Biochemist: The target is cell division protein ZapA, from the Bacteroidota/Chlorobiota group.

Target sequence: MESNQNIKLTIAGRPYRMAVSREEEETVRKASEVLNKTIIEYSNSFEYKDSQDLFAMIALQSVANSIRLEDEKSYKDKELESKLLGIDTLLVSHIEKI

Starting nanobody, numbered sequentially along the chain: QLQLQESGPGLVKPSETLSLTCTVSGGSVTSKGYLWGWIRQPPGKGLEWIGHIVHNFGPYYNPSLENRVTISVDTSKNQFSLKLSSVTAADTAVYYCARGDISDSTENPDDFDYRGQGTLVTVSS

Here is the predicted structure of the unmutated complex.
Amino acid sequence: MESNQNIKLTIAGRPYRMAVSREEEETVRKASEVLNKTIIEYSNSFEYKDSQDLFAMIALQSVANSIRLEDEKSYKDKELESKLLGIDTLLVSHIEKI
Amino acid sequence: QLQLQESGPGLVKPSETLSLTCTVSGGSVTSKGYLWGWIRQPPGKGLEWIGHIVHNFGPYYNPSLENRVTISVDTSKNQFSLKLSSVTAADTAVYYCARGDISDSTENPDDFDYRGQGTLVTVSS
Repeated sequence: MESNQNIKLTIAGRPYRMAVSREEEETVRKASEVLNKTIIEYSNSFEYKDSQDLFAMIALQSVANSIRLEDEKSYKDKELESKLLGIDTLLVSHIEKI
Repeated sequence: QLQLQESGPGLVKPSETLSLTCTVSGGSVTSKGYLWGWIRQPPGKGLEWIGHIVHNFGPYYNPSLENRVTISVDTSKNQFSLKLSSVTAADTAVYYCARGDISDSTENPDDFDYRGQGTLVTVSS
């Protein structure tokens, strides 16, 4: 049975406590860092009414990127070749810059 | 250079509301990526985080105080404020306003990067 670790992440000034597996901990901590950076970038780049609008835009972009990466994985499995231009770096690099 | 200045009454009667304002100069309370907070130091004790606010994202409060605390921003005056209701002698402290980063631990007073000089508020009959 895998053990979970309780961690604290701060997003937009609010702490969130959650249990994560040791395998996932580094990824989840990195995601929180990227999310805080994205919050700043989007708040400078888009007009929004409140934080709900901003988080909706961030969530939409993240889900769209996830779908695109899944499609790229399927194509890569068939073609045998391809760059992952970053499943990690690729999330960063194929998110549109403003 | 950023400066924070606390203002408000130094004496508050028990059961009343403590009200303080922090005036921000050399920066803006609407600047992205920052949070604006209140901390206090009771006599002979360490610093205690009261709460903070991120503009457009709302406040987050110390759970031990949250039912008595309101923090708000006045963008037209470039100020943010603290209201602490139903005060007792235990609320006597030096109160500081402060700025921090939205990615830092908000529950640790040491994570604020700028702090005002502080103002003593005494709760007394």

Structural biologist: All the structures and binding outcomes we discuss are computed, not measured.

Biochemist: What does the first step, Ile102→Val/Asp104→Ile in the binder's CDR3, do?

Structural biologist: It is predicted to diminish binding. Originally, Ile102 rests against the target's Ala12 and forms a backbone hydrogen bond with its Gly13, while Asp104 only grazes its Thr10. The variant cannot be placed reliably, so there are no new contacts to explain the result. The starting design remains the running best.

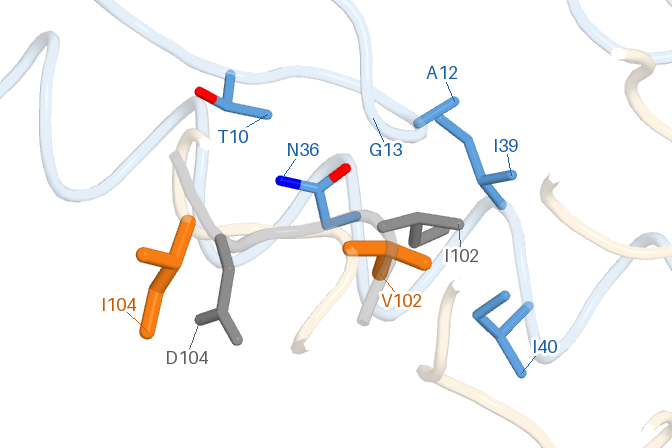
Ile102→Val/Asp104→Ile near target Thr10, Ala12 and Gly13, with old side chains gray, new ones orange and target residues blue. Only one of the repeated predictions is pictured each time, with dashes for its possible hydrogen bonds; the text follows the consensus of the predictions, so the two can differ.

Biochemist: What about Asn56→Lys/Ser105→Asp?

Structural biologist: This pair is predicted to boost binding. In CDR2, Asn56 hardly reaches the target, whereas Lys56 lies against target Tyr48, hydrogen-bonds to its backbone, and makes a backbone-to-backbone bond with target Ser51. In CDR3, Asp105 turns a hydrogen bond with target Lys8 into a salt bridge. Longer reach and complementary charge could each help, and both swaps enter the running best.

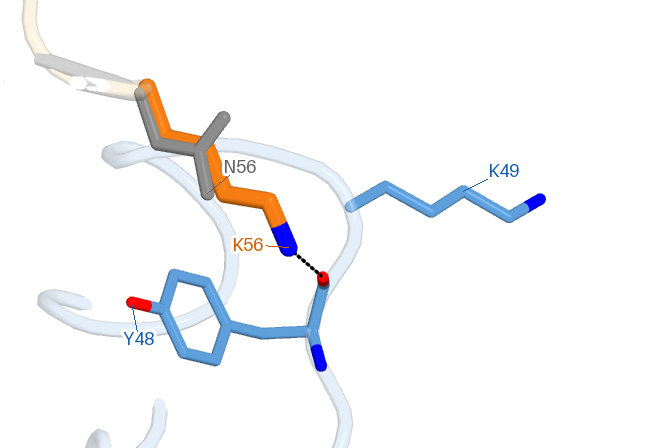
Asn56→Lys beside target Tyr48 and Lys49.

Biochemist: How does Tyr60→Asn/Ser103→Asn fare?

Structural biologist: It is predicted to diminish binding, so neither swap stays. Tyr60 in CDR2 covers target Arg14 and Pro15. Asn60 gives up the proline contact and hydrogen-bonds to target Gly13 and Arg14, while Asn103 bonds to target Asn36. Despite some gains elsewhere, the binder's Ile102 loses its backbone bond to Gly13. The added polar contacts may not repay these losses.

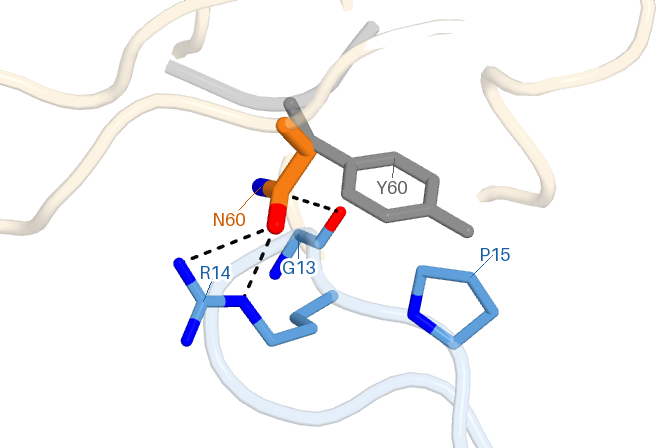
Tyr60→Asn with target Gly13, Arg14 and Pro15.

Biochemist: And Pro59→Val/Tyr60→Arg/Ser103→Arg?

Structural biologist: These are predicted to diminish binding and are dropped. The swapped positions keep their partners, but the binder's Glu107 loses its salt bridge to target Arg17. Extra positive charge plausibly sits poorly near a target surface already carrying Lys8, Arg14 and Arg17.

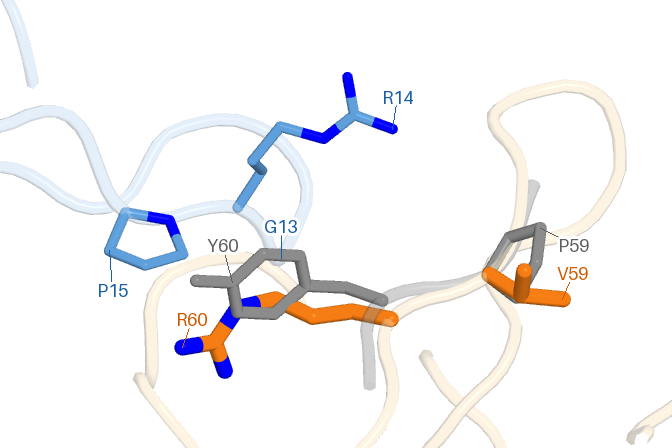
Pro59→Val/Tyr60→Arg near target Gly13, Arg14 and Pro15.

Biochemist: What happens with Lys32→Arg/Lys56→Asn/Asp104→Ser?

Structural biologist: The step is predicted to diminish binding. Arg32 in CDR1 adds a hydrogen bond to the backbone of target Ser43 and reaches target Asn44, and the backbone of Ser104 bonds to target Thr10. However, Asn56 surrenders the lysine's hold on target Tyr48 and Ser51, which may outweigh those gains. The running best stands.

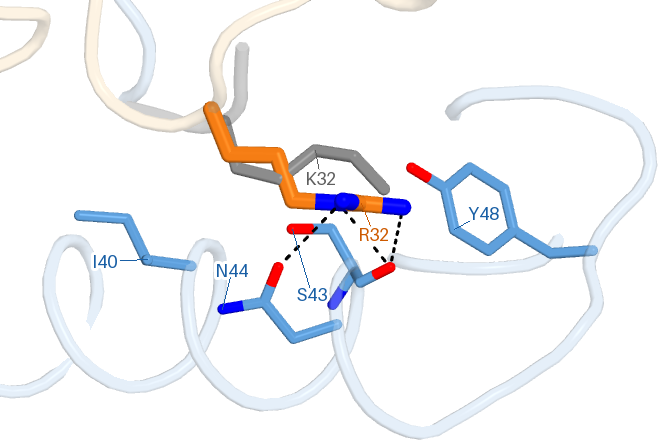
Lys32→Arg among target Ile40, Ser43, Asn44 and Tyr48.

Biochemist: What comes of Leu35→Ile/Lys56→Thr?

Structural biologist: Together they are predicted to diminish binding, and neither is kept. Binder position 35 only brushes target Gly13 with either side chain. The clearer change is at 56, where the short threonine loses the bonds to target Tyr48 and Ser51, making it the likelier cause.

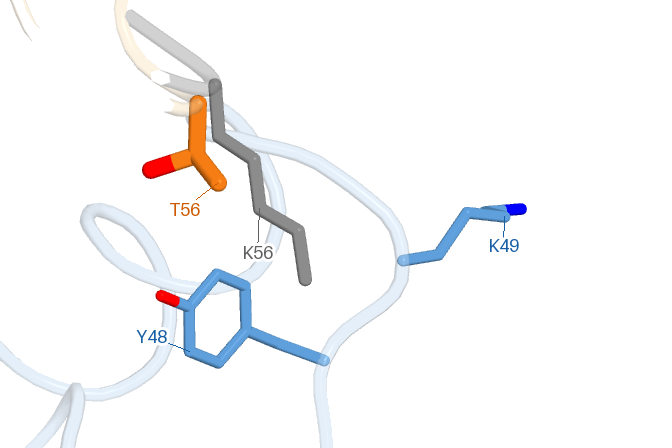
Lys56→Thr next to target Tyr48 and Lys49.

Biochemist: How about Gly33→Phe/Ile102→Ala?

Structural biologist: That is predicted to diminish binding sharply, and it is discarded. Gly33 in CDR1 lies at the edge of target Ile40, where a phenyl ring might not fit, and alanine removes much of the side chain that meets target Ala12. Both ideas are conjecture, because the variant has no dependable modelled position on the target.

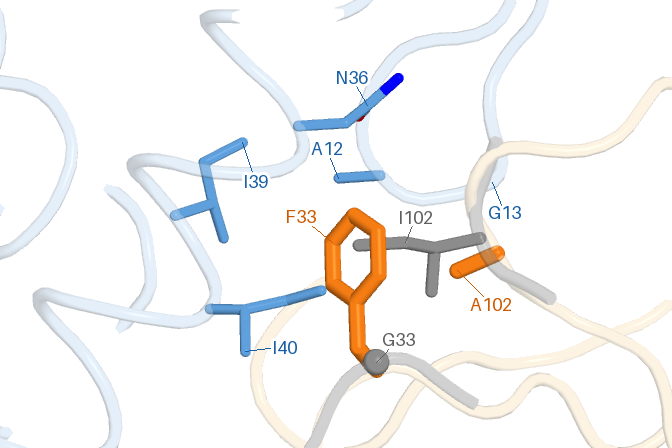
Gly33→Phe/Ile102→Ala with target Ala12, Gly13, Asn36, Ile39 and Ile40.

Biochemist: What does Lys32→Ala/Ser103→Gly do?

Structural biologist: It is predicted to boost binding and becomes the running best. Ala32 trades the lysine's contact with target Ser43 for one with the hydrophobic target Ile40. Gly103 largely withdraws from target Asn36, and the neighbouring Ile102 now settles against that residue and target Ile39. Smaller side chains may let these nonpolar surfaces fit more closely, though the credit belongs to the pair.

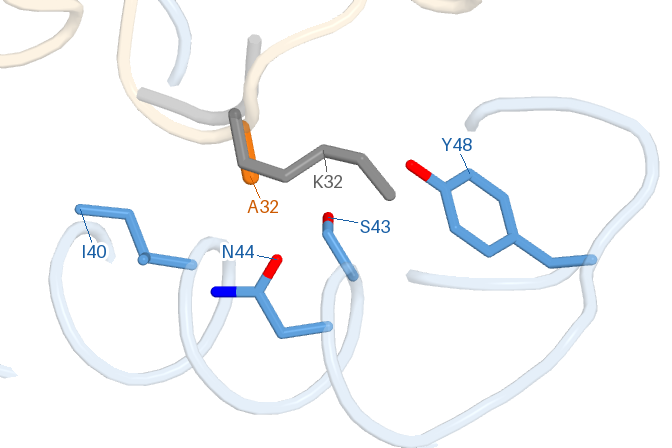
Lys32→Ala among target Ile40, Ser43, Asn44 and Tyr48.

Biochemist: And Leu35→Ala/Phe57→Lys/Asp104→Ser?

Structural biologist: This step is predicted to diminish binding greatly, so it is set aside. Phe57 in CDR2 occupies a mostly hydrophobic patch formed by target Ala12, Ile39, Ser51, Leu54 and Phe55. Lys57 abandons it and hydrogen-bonds to target Ser43 and Tyr48. The binder's Lys56 also loses its hydrogen bonds, and its Ile102 parts from target Ile39. Positions 35 and 104 have little contact to lose.

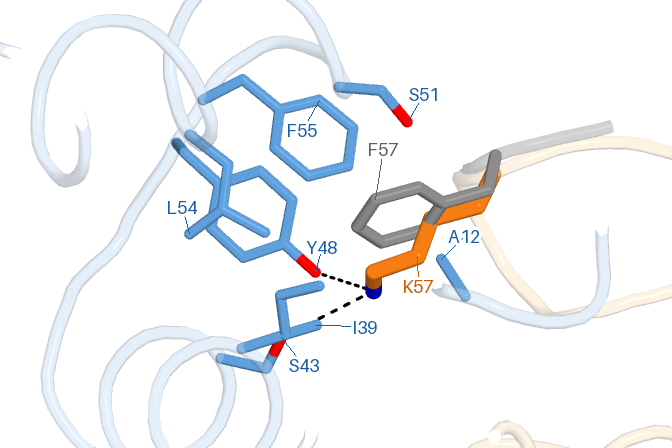
Phe57→Lys with target Ala12, Ile39, Ser43, Tyr48, Leu54 and Phe55.

Biochemist: What about Leu35→Ala/Asp104→Ser/Asp110→Glu?

Structural biologist: Binding is predicted to stay about the same, and the running best is unchanged. Ala35 loses a faint contact, Ser104 still skims target Thr10, and position 110 has no lasting partner either way. Since the first two swaps also appear in the previous step, Phe57→Lys probably drives that large drop. A charged amine is a poor substitute for an aromatic ring against nonpolar residues.

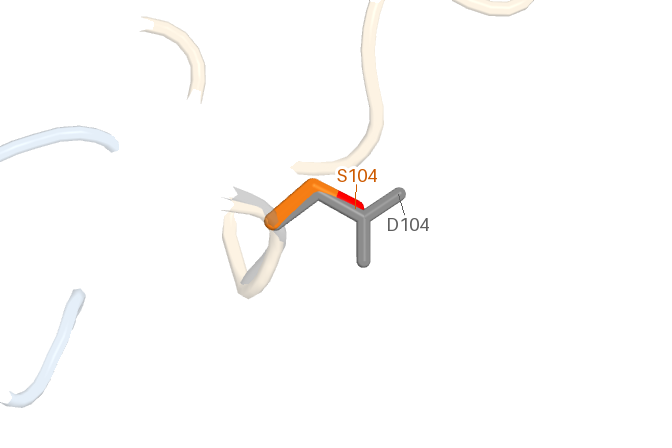
Asp104→Ser, with no target residue near enough to draw.

Biochemist: How does Val54→Asn/Tyr60→Phe/Ile102→Leu turn out?

Structural biologist: It is predicted to diminish binding severely and is not adopted. Phe60 preserves the tyrosine's contacts, but Asn54 loses a light touch on target Ala12 and Gly13, and Leu102 shifts from target Asn36 and Ile39 to Ile40. Meanwhile, the binder's Ala32 loses Ile40 and its Lys56 loses its hydrogen bonds. Modest changes of shape may be unsettling neighbouring loops.

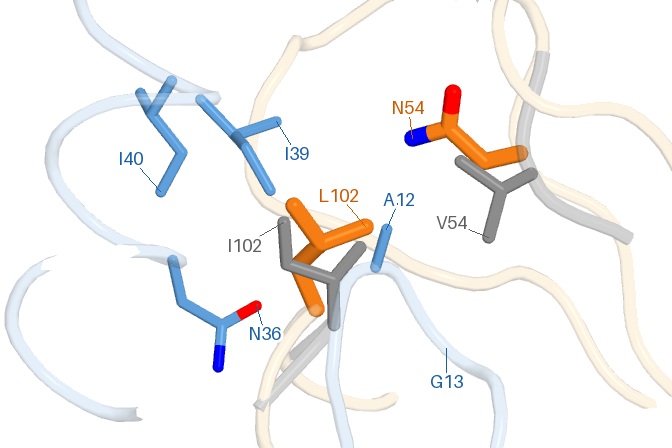
Val54→Asn/Ile102→Leu near target Ala12, Gly13, Asn36, Ile39 and Ile40.

Biochemist: What follows from Ala32→Asp/Glu107→Asp?

Structural biologist: The pair is predicted to diminish binding steeply, leaving the running best as it is. No trustworthy arrangement of the complex emerges, so only the old contacts offer clues. Asp32 would put a charge beside target Ile40, and Asp107 may be too short to reproduce the glutamate's salt bridges with target Lys8 and Arg17.

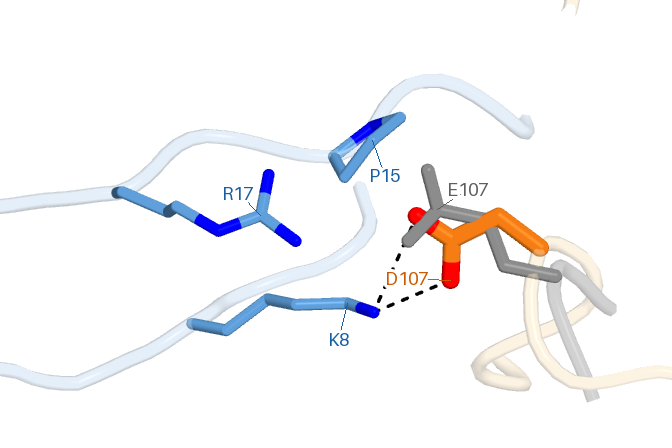
Glu107→Asp with target Lys8, Pro15 and Arg17.

Biochemist: And Ala32→Ile/Tyr60→Val/Ile102→Leu?

Structural biologist: These swaps are predicted to diminish binding and are left behind. Ile32 meets target Ser43 instead of Ile40, and Val60 keeps target Arg14 but not Pro15. Leu102 again exchanges target Ile39 for Ile40, this time also losing the backbone bond to target Gly13. This suggests that shape matters here as well as hydrophobicity.

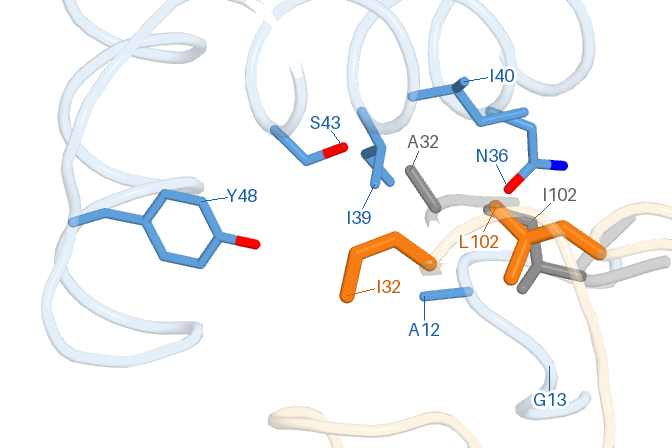
Ala32→Ile/Ile102→Leu near target Ala12, Gly13, Ile39, Ile40 and Ser43.

Biochemist: What is the effect of Ala32→Gly/Lys56→Asn?

Structural biologist: It is predicted to diminish binding by a wide margin, so both are rejected. Without the methyl group, Gly32 scarcely meets target Ile40. Asn56 retains contact with target Tyr48 and the backbone bond with target Ser51, but lacks the bond to Tyr48's backbone. Either loss could contribute, as could glycine's flexibility.

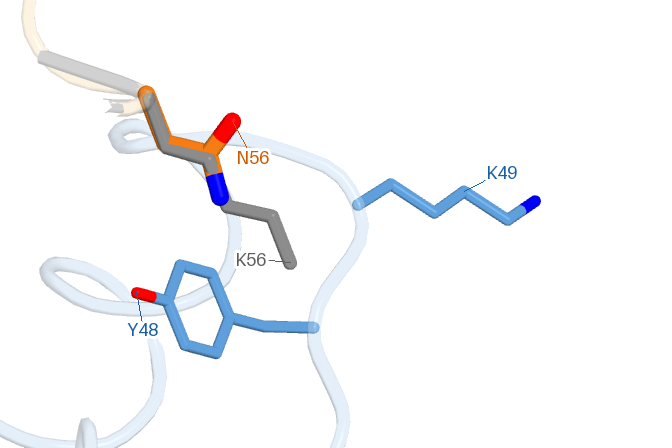
Lys56→Asn beside target Tyr48 and Lys49.

Biochemist: How about Pro59→Gly/Tyr60→Val/Gly103→Asp?

Structural biologist: Predicted binding is essentially unchanged, and the swaps are not carried forward. Position 59 stays marginal, Val60 loses target Pro15, and Asp103 gains contact with target Asn36. The effects may be small or may cancel, but an aromatic ring at 60 appears dispensable in this combination.

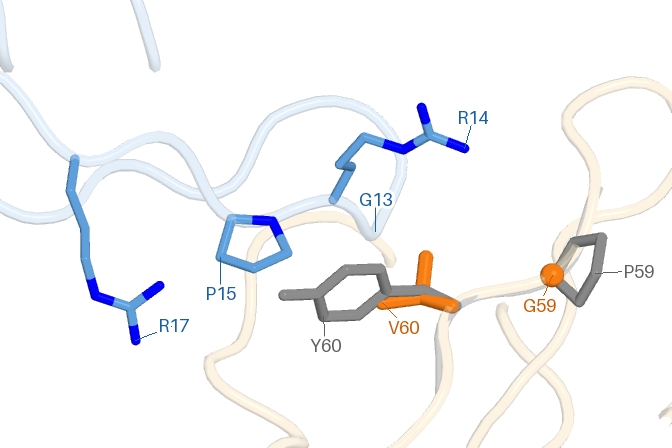
Pro59→Gly/Tyr60→Val with target Gly13, Arg14, Pro15 and Arg17.

Biochemist: What does His55→Tyr/Asp101→Lys/Asp111→Asn do?

Structural biologist: It is predicted to boost binding, and all three swaps join the running best. Position 55 in CDR2 and positions 101 and 111 in CDR3 make no persistent contact with the target before or after, so the contacts do not explain the gain. An effect through loop shape or overall charge is possible, but speculative.

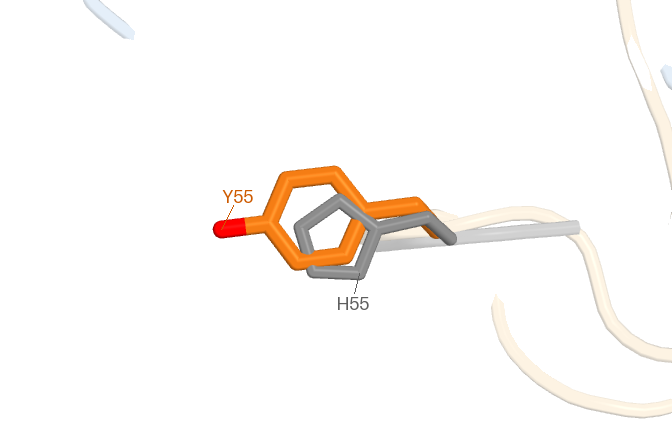
His55→Tyr, with no target residue close enough to show.

Biochemist: And Lys56→Thr/Gly103→Tyr?

Structural biologist: That step is predicted to diminish binding and is not retained. Thr56 touches target Tyr48 and Ser51 and hydrogen-bonds to the former, but loses the bonds to their backbones. Tyr103 leans on target Asn36, while the binder's Ile102 moves from target Asn36 and Ile39 to Ile40, which binder Ala32 no longer contacts. The bulky ring may be displacing its neighbours.

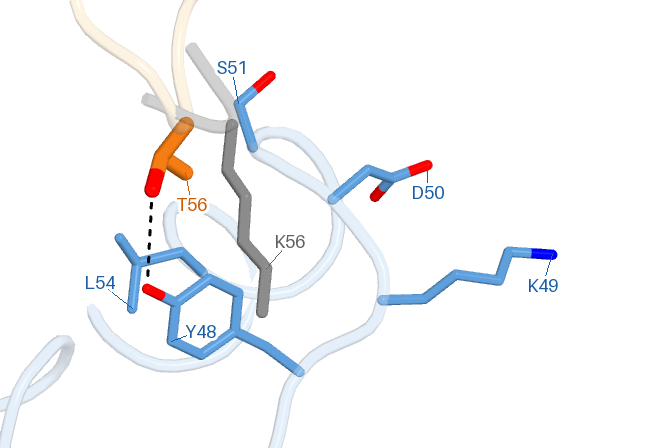
Lys56→Thr among target Tyr48, Lys49, Asp50, Ser51 and Leu54.

Biochemist: Which design is best overall?

Structural biologist: The one carrying Lys32→Ala/His55→Tyr/Asn56→Lys/Asp101→Lys/Ser103→Gly/Ser105→Asp/Asp111→Asn. Together these are predicted to boost binding greatly over the start, with moderate confidence in the modelled interface.

Its sequence is: QLQLQESGPGLVKPSETLSLTCTVSGGSVTSAGYLWGWIRQPPGKGLEWIGHIVYKFGPYYNPSLENRVTISVDTSKNQFSLKLSSVTAADTAVYYCARGKIGDDTENPDNFDYRGQGTLVTVSS

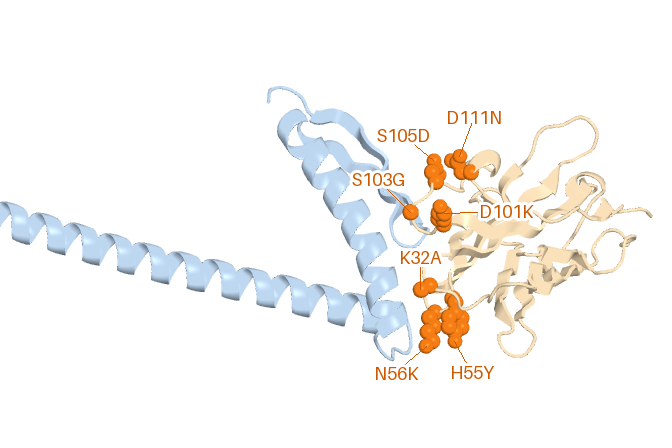
The whole final complex, with the target pale blue, the binder pale orange and side chains that differ from the start as orange spheres.

Biochemist: So what does this target want from a binder?

Structural biologist: The predictions favor a closely fitted hydrophobic centre. The binder's aromatic Phe57 fills the patch around target Ala12, Ile39, Leu54 and Phe55, and its branched Ile102 fits against target Ala12, Asn36 and Ile39. A small, nonpolar Ala32 meets target Ile40, and is favored together with Gly103.

Around that centre, they favor hydrogen bonds to the target's backbone: binder His52 and Ile102 to target Gly13, and the long Lys56 to target Tyr48 and Ser51. Acidic side chains suit the target's basic strands, with binder Asp105 pairing with Lys8, and binder Glu107 with both Lys8 and Arg17. The binder's Tyr60 covers target Arg14 and Pro15, though valine is tolerated there in one combination.

They disfavor designs that put a charge at binder position 57, shorten Lys56, replace Ile102, move away from Ala32 or add arginines at 60 and 103. Every step combines swaps, so these preferences are inferences about predicted binding.